The target was a cupin type-2 domain-containing protein from Bradyrhizobium.

Target sequence: MKTTFGLLLAVLLSLPANAQDSPFRKELKRADLTGTNLEVITSISEIKPGESSTLHIHHGEESFYVLEGGTIERPDGQQVPFPTATTGINVRDMPHGAFKVVGDATIKILTVHIVDKGKPLYDRSPSK

Starting nanobody, numbered sequentially along the chain: EVQLVESGGGLVQAGGSLRLSCVASGITSKLLYMAWYRQPPGNERDWVATIYGNVLYYADSVKGRFTVSRDNAKNTLYLQMNSLEPEDTATYYCWDKDDQIWGQGTLVTVSS

A model of the two together, with the target as the first chain:
């Protein structure tokens, strides 16, 4: 009489929570851009002192407005102001967004992404 | 006022090389966050390469053939283009992220 003890190993697959998105971004609204294969996404990102945004691209344009400014450390180690009311556009496929928030202030950014439907909003930068 | 002016475009045979320049003027610029784009005739503008701080990034279609470099003494960003193919035919533009401006472009034509 052979007694076989089957060890059932329950493998908990922890999926990367932020592989295709930012942990700092809260989506507010999303809609199709009429007549296109694009979508419009409005979000707020909050990045606290000591937190870092990683380098990424979008498959479309990102318009941003800084709601609450602060100080950032850029990849070259330089610490620079990132003032309230700073605005700009991150152009399609350009690697951007690598910085660390330093000092005392949480940075809050309103973003509008106008991007290809069906692709991840955040994508990895091309390797060097 | 910052301006970007591209130059160095022209007609070149497939397999040849060109070096494009993007001269920044009007402000002292470190040229730290800049990109090259290209627009083939009748097509959309495509990203080519980026300098982001001291790190360089390339589109897959140009990786290993194109090189970005910076000369801060001349306020100039370069795009060295080697092993050119007819598909590289486009107007090439530089973009400065900090000043949010485009250059006017320089035409590259690669003949087969």
């Amino acid at each position: 009489m052979k007694t076989t003890f089957g060890l059932l190993l329950a493998v908990l697959l922890s999926l990367p929570a932020n592989a295709q998105d930012s942990p700092f971004r809260k989506e507010l609204k999303r809609a199709d851009l009429t007549g296109t294969n694009l979508e419009v996404i409005t979000s707020i990102s909050e990045i606290k002192p000591g937190e870092s945004s990683t380098l990424h691209i979008h498959h479309g344009e990102e318009s941003f407005y800084v709601l609450e400014g602060g100080t950032i450390e850029r990849p070259d180690g330089q610490q620079v102001p990132f003032p309230t009311a700073t605005t700009g556009i991150n152009v399609r496929d350009m690697p951007h967004g690598a910085f660390k928030v330093v000092g005392d202030a949480t940075i809050k950014i309103l973003t509008v992404h106008i991007v290809d439907k069906g692709k991840p909003l955040y994508d990895r930068s091309p390797s060097k | 006022e910052v301006q970007l002016v591209e130059s160095g475009g022209g007609l070149v045979q497939a397999g040849g090389s060109l070096r494009l320049s993007c001269v920044a003027s009007g402000i002292t610029s470190k040229l730290l966050y800049m990109a090259w784009y290209r627009q083939p005739p009748g097509n959309e503008r495509d990203w080519v390469a980026t300098i982001y701080g001291n790190v360089l990034y390339y589109a897959d279609s140009v990786k290993g053939r194109f090189t970005v470099s910076r000369d801060n003494a001349k306020n100039t960003l370069y795009l060295q283009m080697n092993s050119l193919e007819p598909e590289d035919t486009a107007t090439y533009y530089c973009w400065d992220k900090d000043d949010q401006i485009w250059g006017q472009g320089t035409l590259v034509t690669v003949s087969s």

Every structure and binding outcome here was computed, and none was measured.

Round 1 made the swap L32N in the binder's CDR1, where leucine had only grazed target D76. There was reason to expect stronger binding, and the variant became the parent sequence, the best design so far. N32 lay lightly against target R74 and Q78, while binder Y33 stopped packing against R74, settled on target M94 and H96, and hydrogen-bonded to the P95 backbone. The gain may have come through this neighbour.

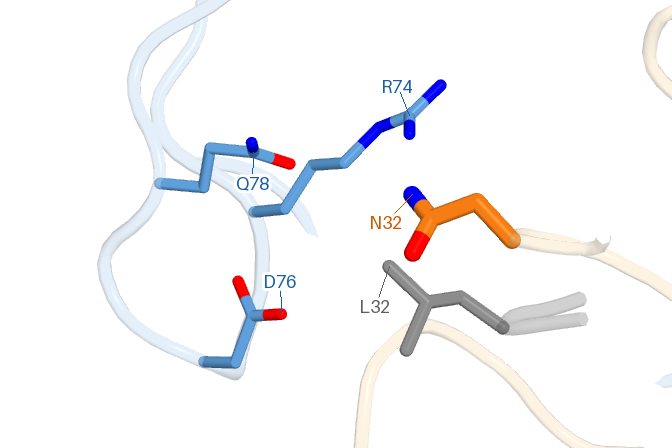
L32N is shown with the old side chain in gray, the new one in orange, and target R74, D76 and Q78 in blue. These views use one predicted model apiece and draw its polar contacts as dashes; the description keeps to bonds found in a majority of the models.

Round 2 tried T50D in CDR2, at a threonine that brushed target M94 and P95. The swap was expected to leave binding as it was, so the parent sequence stayed. Aspartate sat more closely against both residues and binder N32 hydrogen-bonded to target D76, but binder Y33 traded its new contacts for target R74 and P75. Gains and losses perhaps cancelled.

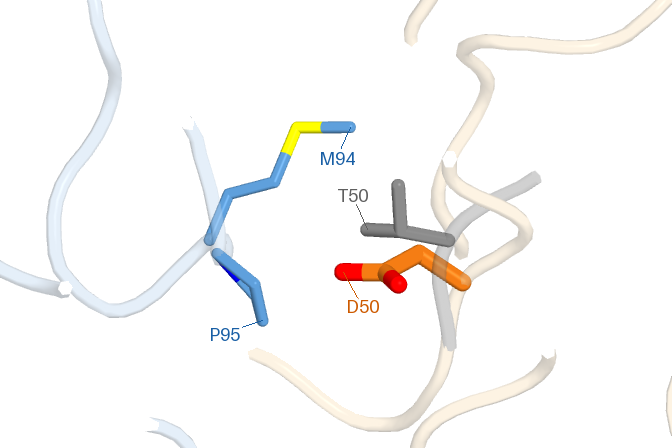
T50D is shown beside target M94 and P95.

Round 3 brought Y52R to CDR2. The tyrosine had rested against target R74 and P75 and hydrogen-bonded to the A98 backbone. Predicted binding deteriorated sharply, and the swap was dropped. The variant could not be placed reliably on the target, so its contacts were unknown. Losing the ring and bringing a positive charge near target R74 were both plausible costs.

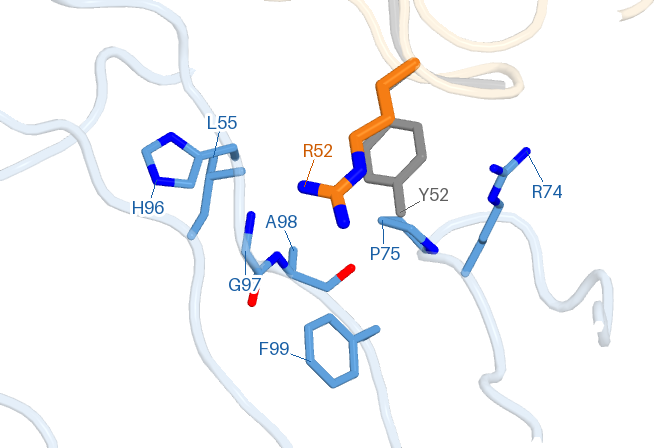
Y52R is laid onto the earlier design's pose, near target R74, P75 and A98.

Round 4 combined Y33E+L56Q. In CDR1, Y33 had engaged target M94, H96 and the P95 backbone; in CDR2, L56 had just reached target K128. There was reason to expect neither stronger nor weaker binding, and the parent sequence stood. Both new side chains made only faint contact, and binder D98 lost its salt bridge to target R74. Binder N54 and V55 gained contacts with target D76 and P75, respectively, which may have compensated.

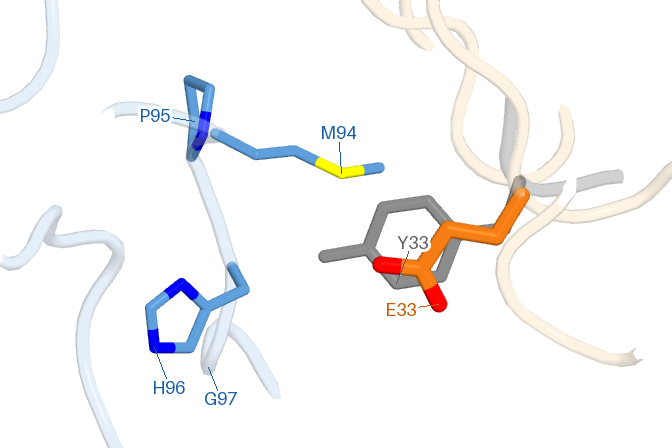
Y33E is shown with target M94, P95, H96 and G97.

Round 5 reversed a charge with D98R, at the CDR3 aspartate that formed the salt bridge to target R74. This was expected to weaken binding greatly and was discarded. R98 put one positive charge close to another, and binder Y33 lost its hold on target M94, P95 and H96. Repulsion replacing attraction was the likely cause.

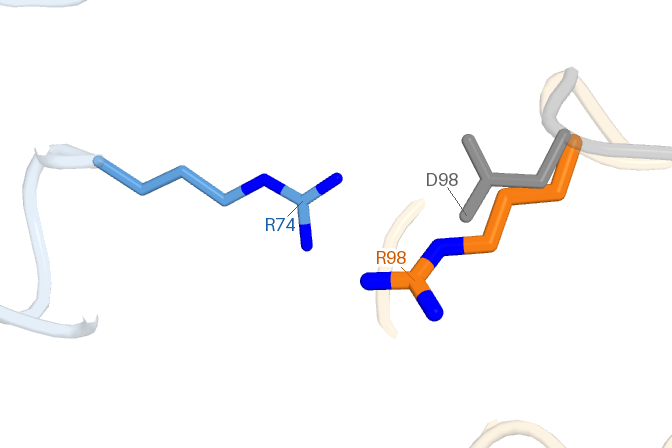
D98R is shown next to target R74.

Round 6 paired N32D+K97Q. Binder N32 had skimmed target R74 and Q78, while K97 in CDR3 had hydrogen-bonded to target N90 and leaned on M94. Modelled binding improved, and both swaps entered the parent sequence. Q97 kept the N90 bond and added one to the target I89 backbone; D32 only grazed R74, and binder D98 lost its salt bridge. The extra hydrogen bond or a more negative surface near R74 could have helped, but neither swap could be credited alone.

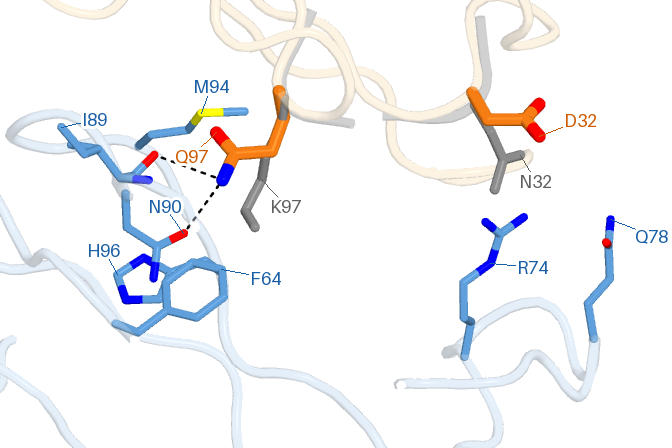
N32D+K97Q is shown with target R74, Q78, I89, N90 and M94.

Round 7 tested V55W in CDR2, where valine lay against target P75. Predicted binding held steady, and valine stayed. Tryptophan kept that contact and reached target K128, but binder K63 lost its packing there and binder N54 lost a backbone hydrogen bond to target D76. The added bulk seemed mainly to redistribute contacts.

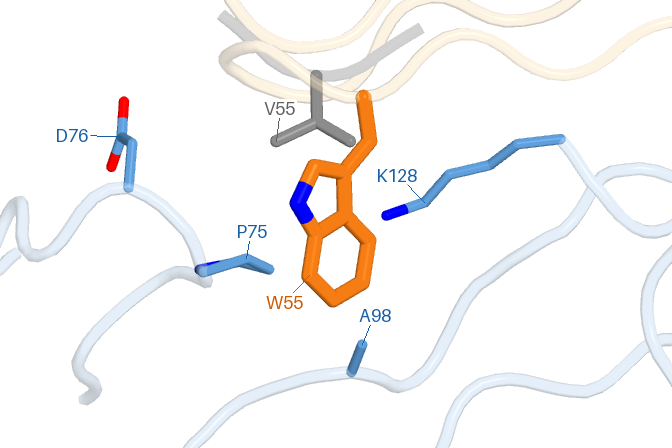
V55W is shown among target P75, D76, A98 and K128.

Round 8 made Y57M, at a CDR2 tyrosine nestled against target L55 and P95. There was no reason to expect a change in binding, and the swap was not kept. Methionine preserved both contacts and added target P126, suggesting that a flexible hydrophobic chain could cover this nonpolar patch about as well as the ring.

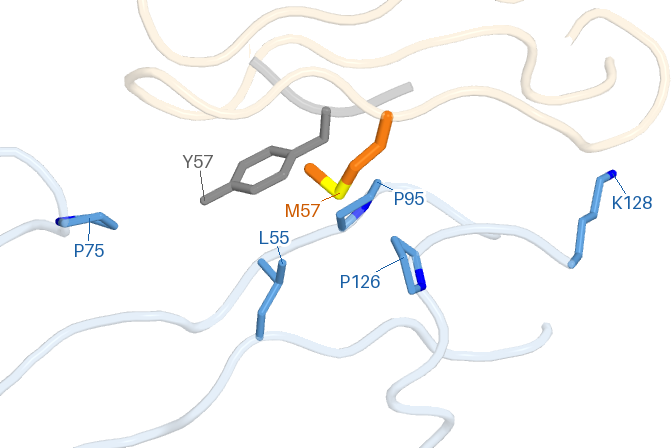
Y57M is shown with target L55, P95 and P126.

Round 9 joined T50S+Y57W. Binder T50 had lightly touched target M94 and P95, and binder Y57 had covered target L55 and P95. The pair was expected to weaken binding greatly and was set aside. S50 met P95, and W57 extended its reach to target P126 and K128, but binder Y33 and W47 came away from M94, and binder D32 approached the like-charged target D76. Similar shifts had been harmless in round 8, so the contacts did not explain the loss.

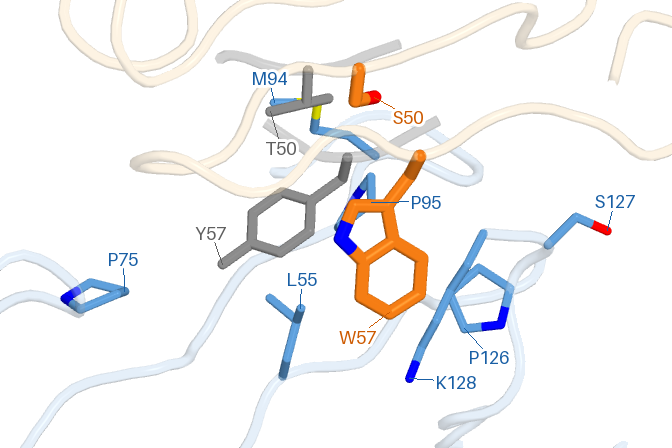
T50S+Y57W is shown with target L55, M94, P95, P126 and K128.

Round 10 introduced Y52I+Q100L. Binder Y52 had pressed against target R74 and P75; Q100 in CDR3 had lain along target G88 and I89, hydrogen-bonding to the I89 backbone. Computed binding fell far below that of the parent sequence, which was retained. I52 kept only P75, and L100 only G88. Isoleucine offered less surface than tyrosine and leucine's side chain could not hydrogen-bond, so either might have contributed.

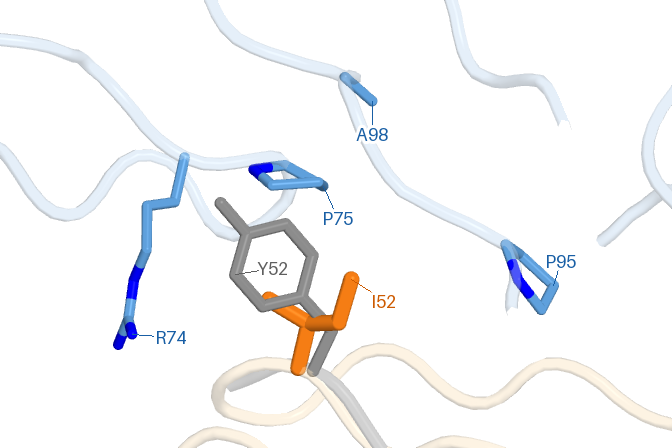
Y52I is shown with target R74, P75, P95 and A98.

Round 11 tried Y33W, where tyrosine had rested on target M94 and hydrogen-bonded to the P95 backbone. There was reason to expect about the same binding, so tyrosine remained. Tryptophan gave up the hydrogen bond but covered both M94 and H96 on the target, and its broader ring may have repaid the loss.

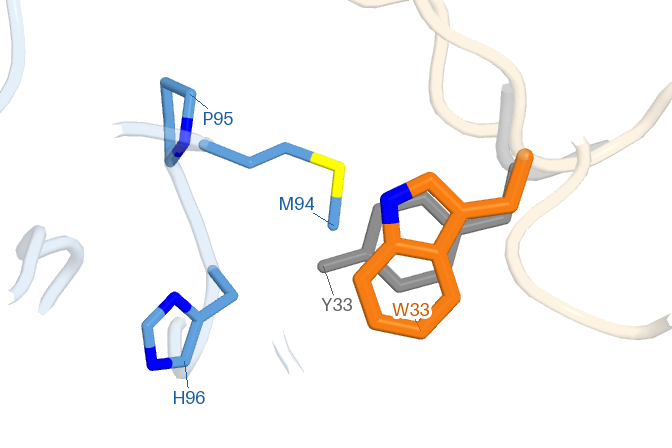
Y33W is shown beside target M94, P95 and H96.

Round 12 made Y33L, replacing the same tyrosine at target M94 and P95. The swap was expected to weaken binding severely and was dropped. Leucine scarcely reached target R74 and M94, while binder Y52 lost target R74 and binder V55 lost target P75. Poorer packing was a possible reason, though an incomplete one, since glutamate had been tolerated here alongside L56Q.

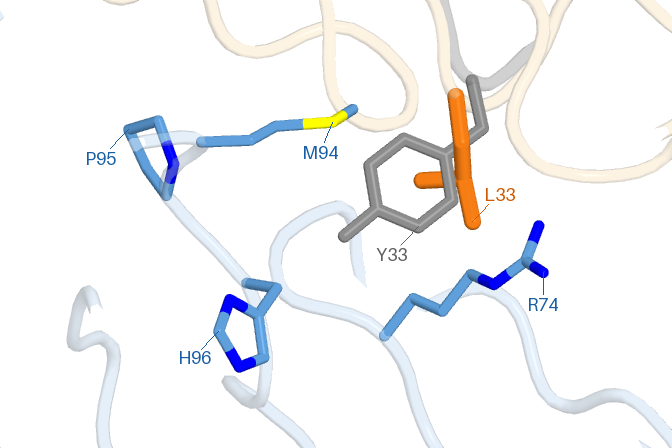
Y33L is shown with target R74, M94, P95 and H96.

Round 13 combined T50D+Y58M in CDR2. Both old residues had made glancing contacts, T50 with target M94 and P95, and Y58 with target P126 and S127. Predicted binding deteriorated steeply, and neither swap was kept. The new side chains made the same faint contacts, while binder Y33 shifted toward target R74 and P75. The neutral result for T50D in round 2 cast suspicion on Y58M, but the parent sequence had since changed, and the contacts gave no clear answer.

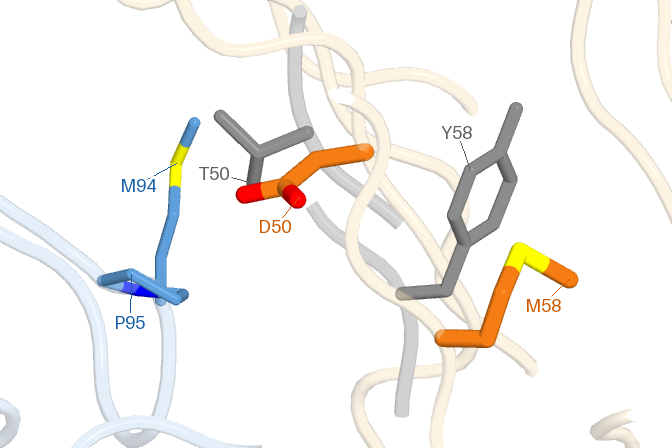
T50D+Y58M is shown with target M94 and P95.

Round 14 made K30D in CDR1, at a lysine with no steady target contact. There was reason to expect tighter binding, and this variant became the parent sequence. D30 only brushed target Q78. Binder Y33 moved from target M94 and P95 to R74 and P75, and binder D32 neared target D76, but both shifts had also accompanied the loss in round 13. A longer-range electrostatic benefit, perhaps involving R74, was one possible explanation.

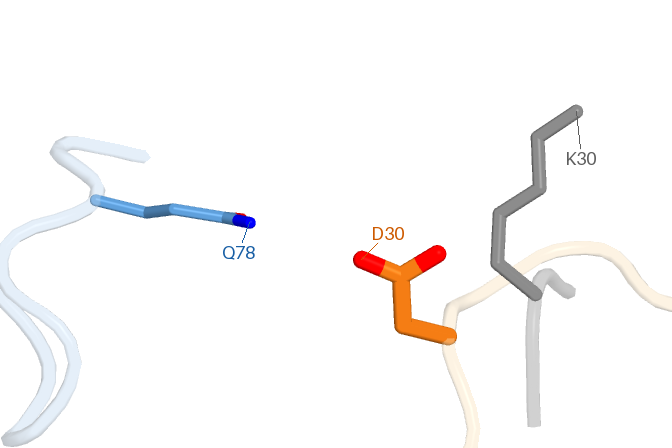
K30D is shown near target Q78.

Round 15 tested A35N, at a CDR1 alanine tucked against target M94. Binding was expected to stay about level, and alanine was retained. Asparagine kept the contact, binder D32 formed a salt bridge with target R74, and binder Y33 returned to target M94 and P95. The site apparently had room for a slightly larger, polar residue.

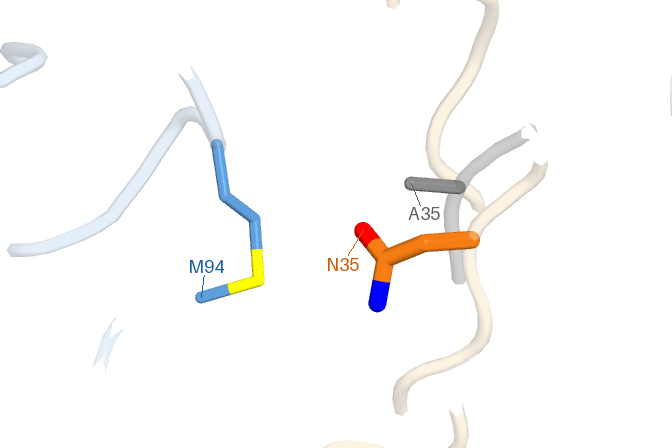
A35N is shown against target M94.

Round 16 paired Y33G+Y52Q. Binder Y33 had lain on target R74 and P75 and hydrogen-bonded to D76. Binder Y52 by then sat among target L55, P75, P95, H96 and A98, bonding to the G97 and A98 backbones. Modelled binding dropped far below that of the parent sequence, and the pair was rejected. G33 hardly reached target M94, and Q52 only skimmed R74. Removing both rings probably stripped away too much packing, though their shares could not be separated.

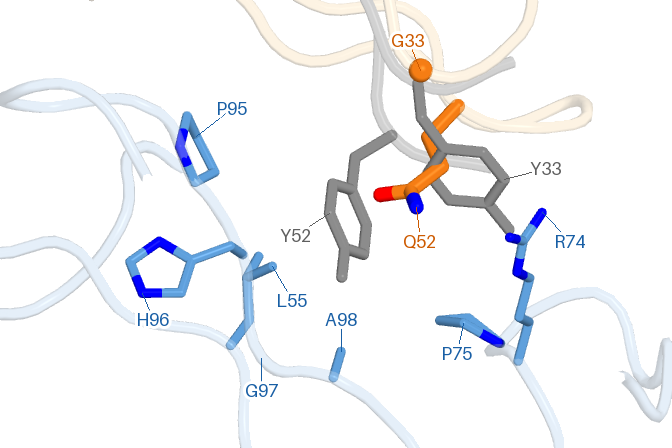
Y33G+Y52Q is shown with target L55, R74, P75, P95, H96 and A98.

Round 17 tried L56E, where leucine had made marginal contact with target K128. There was reason to expect weaker binding, so leucine stayed. Despite its opposite charge, glutamate formed no salt bridge with that lysine and remained marginal. Changes elsewhere resembled those of the neutral round 15, leaving the decline unexplained.

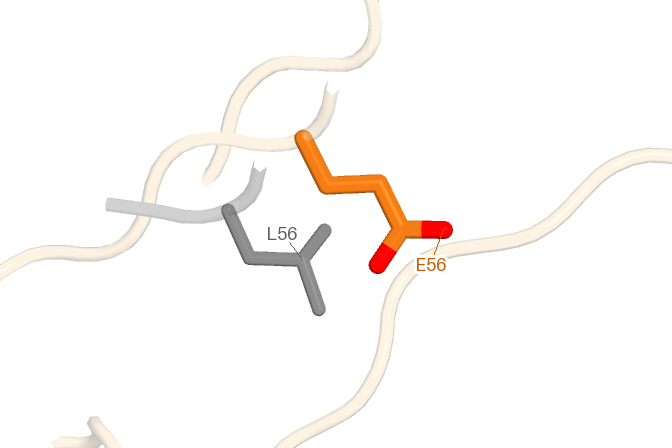
L56E is shown with no target residue close enough to be drawn.

Round 18 made Y52I alone, at the tyrosine that spanned target L55, P75, P95, H96 and A98 and bonded to the backbone there. The swap was expected to weaken binding and was not adopted. Isoleucine held only P75. A short, branched side chain without a hydroxyl presumably could neither fill the site nor reach its backbone groups.

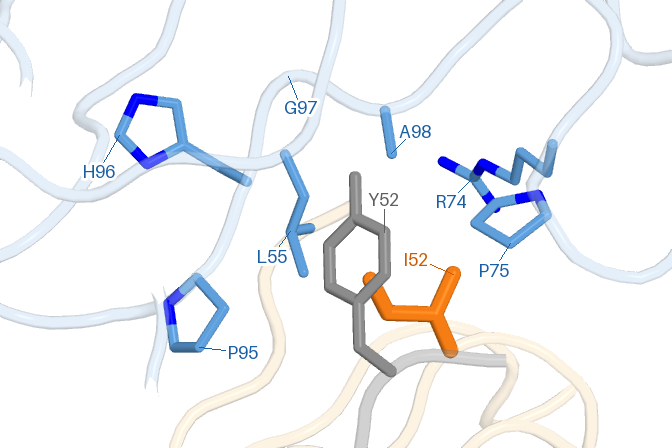
Y52I is shown among target L55, P75, P95, H96, G97 and A98.

The best design overall came from round 14 and carried K30D+L32D+K97Q relative to the start, position 32 having passed through asparagine. It was predicted to bind far better than the starting nanobody, and its interface was modelled with confidence.

Final sequence: EVQLVESGGGLVQAGGSLRLSCVASGITSDLDYMAWYRQPPGNERDWVATIYGNVLYYADSVKGRFTVSRDNAKNTLYLQMNSLEPEDTATYYCWDQDDQIWGQGTLVTVSS

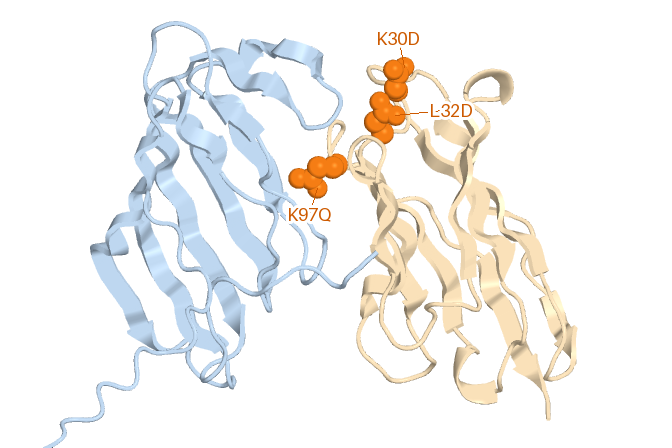
The whole final complex is shown with the target in pale blue, the binder in pale orange, and side chains that differ from the start as orange spheres.

The predictions favored a binder that covered the target's loop from V91 to A98, and nearby P75, largely with aromatic side chains. Binder Y52 was the clearest case, supplying both broad packing and backbone hydrogen bonds; every variant that replaced it fared worse. Binder position 33 accepted tyrosine or tryptophan, 57 tyrosine or methionine, 55 valine or tryptophan, and 35 alanine or asparagine. Binder Y37, W47, W95 and W102 also lined that loop, and K63 hydrogen-bonded to target S127, but none of these was varied.

Around this core, the predictions favored polar and acidic residues. Glutamines at binder positions 97 and 100 offered hydrogen bonds to the target strand at N90 and I89, although neither was tested alone. Aspartate suited binder position 98, opposite target R74, and position 30, and it was part of a favorable pair at 32.

The swaps to avoid, by these predictions, were arginine near target R74, any of the tested replacements for binder Y52, leucine at 33 and glutamate at 56, along with the pairs T50S+Y57W and T50D+Y58M. The predicted gains came from adjusting polarity and charge while leaving the aromatic core in place.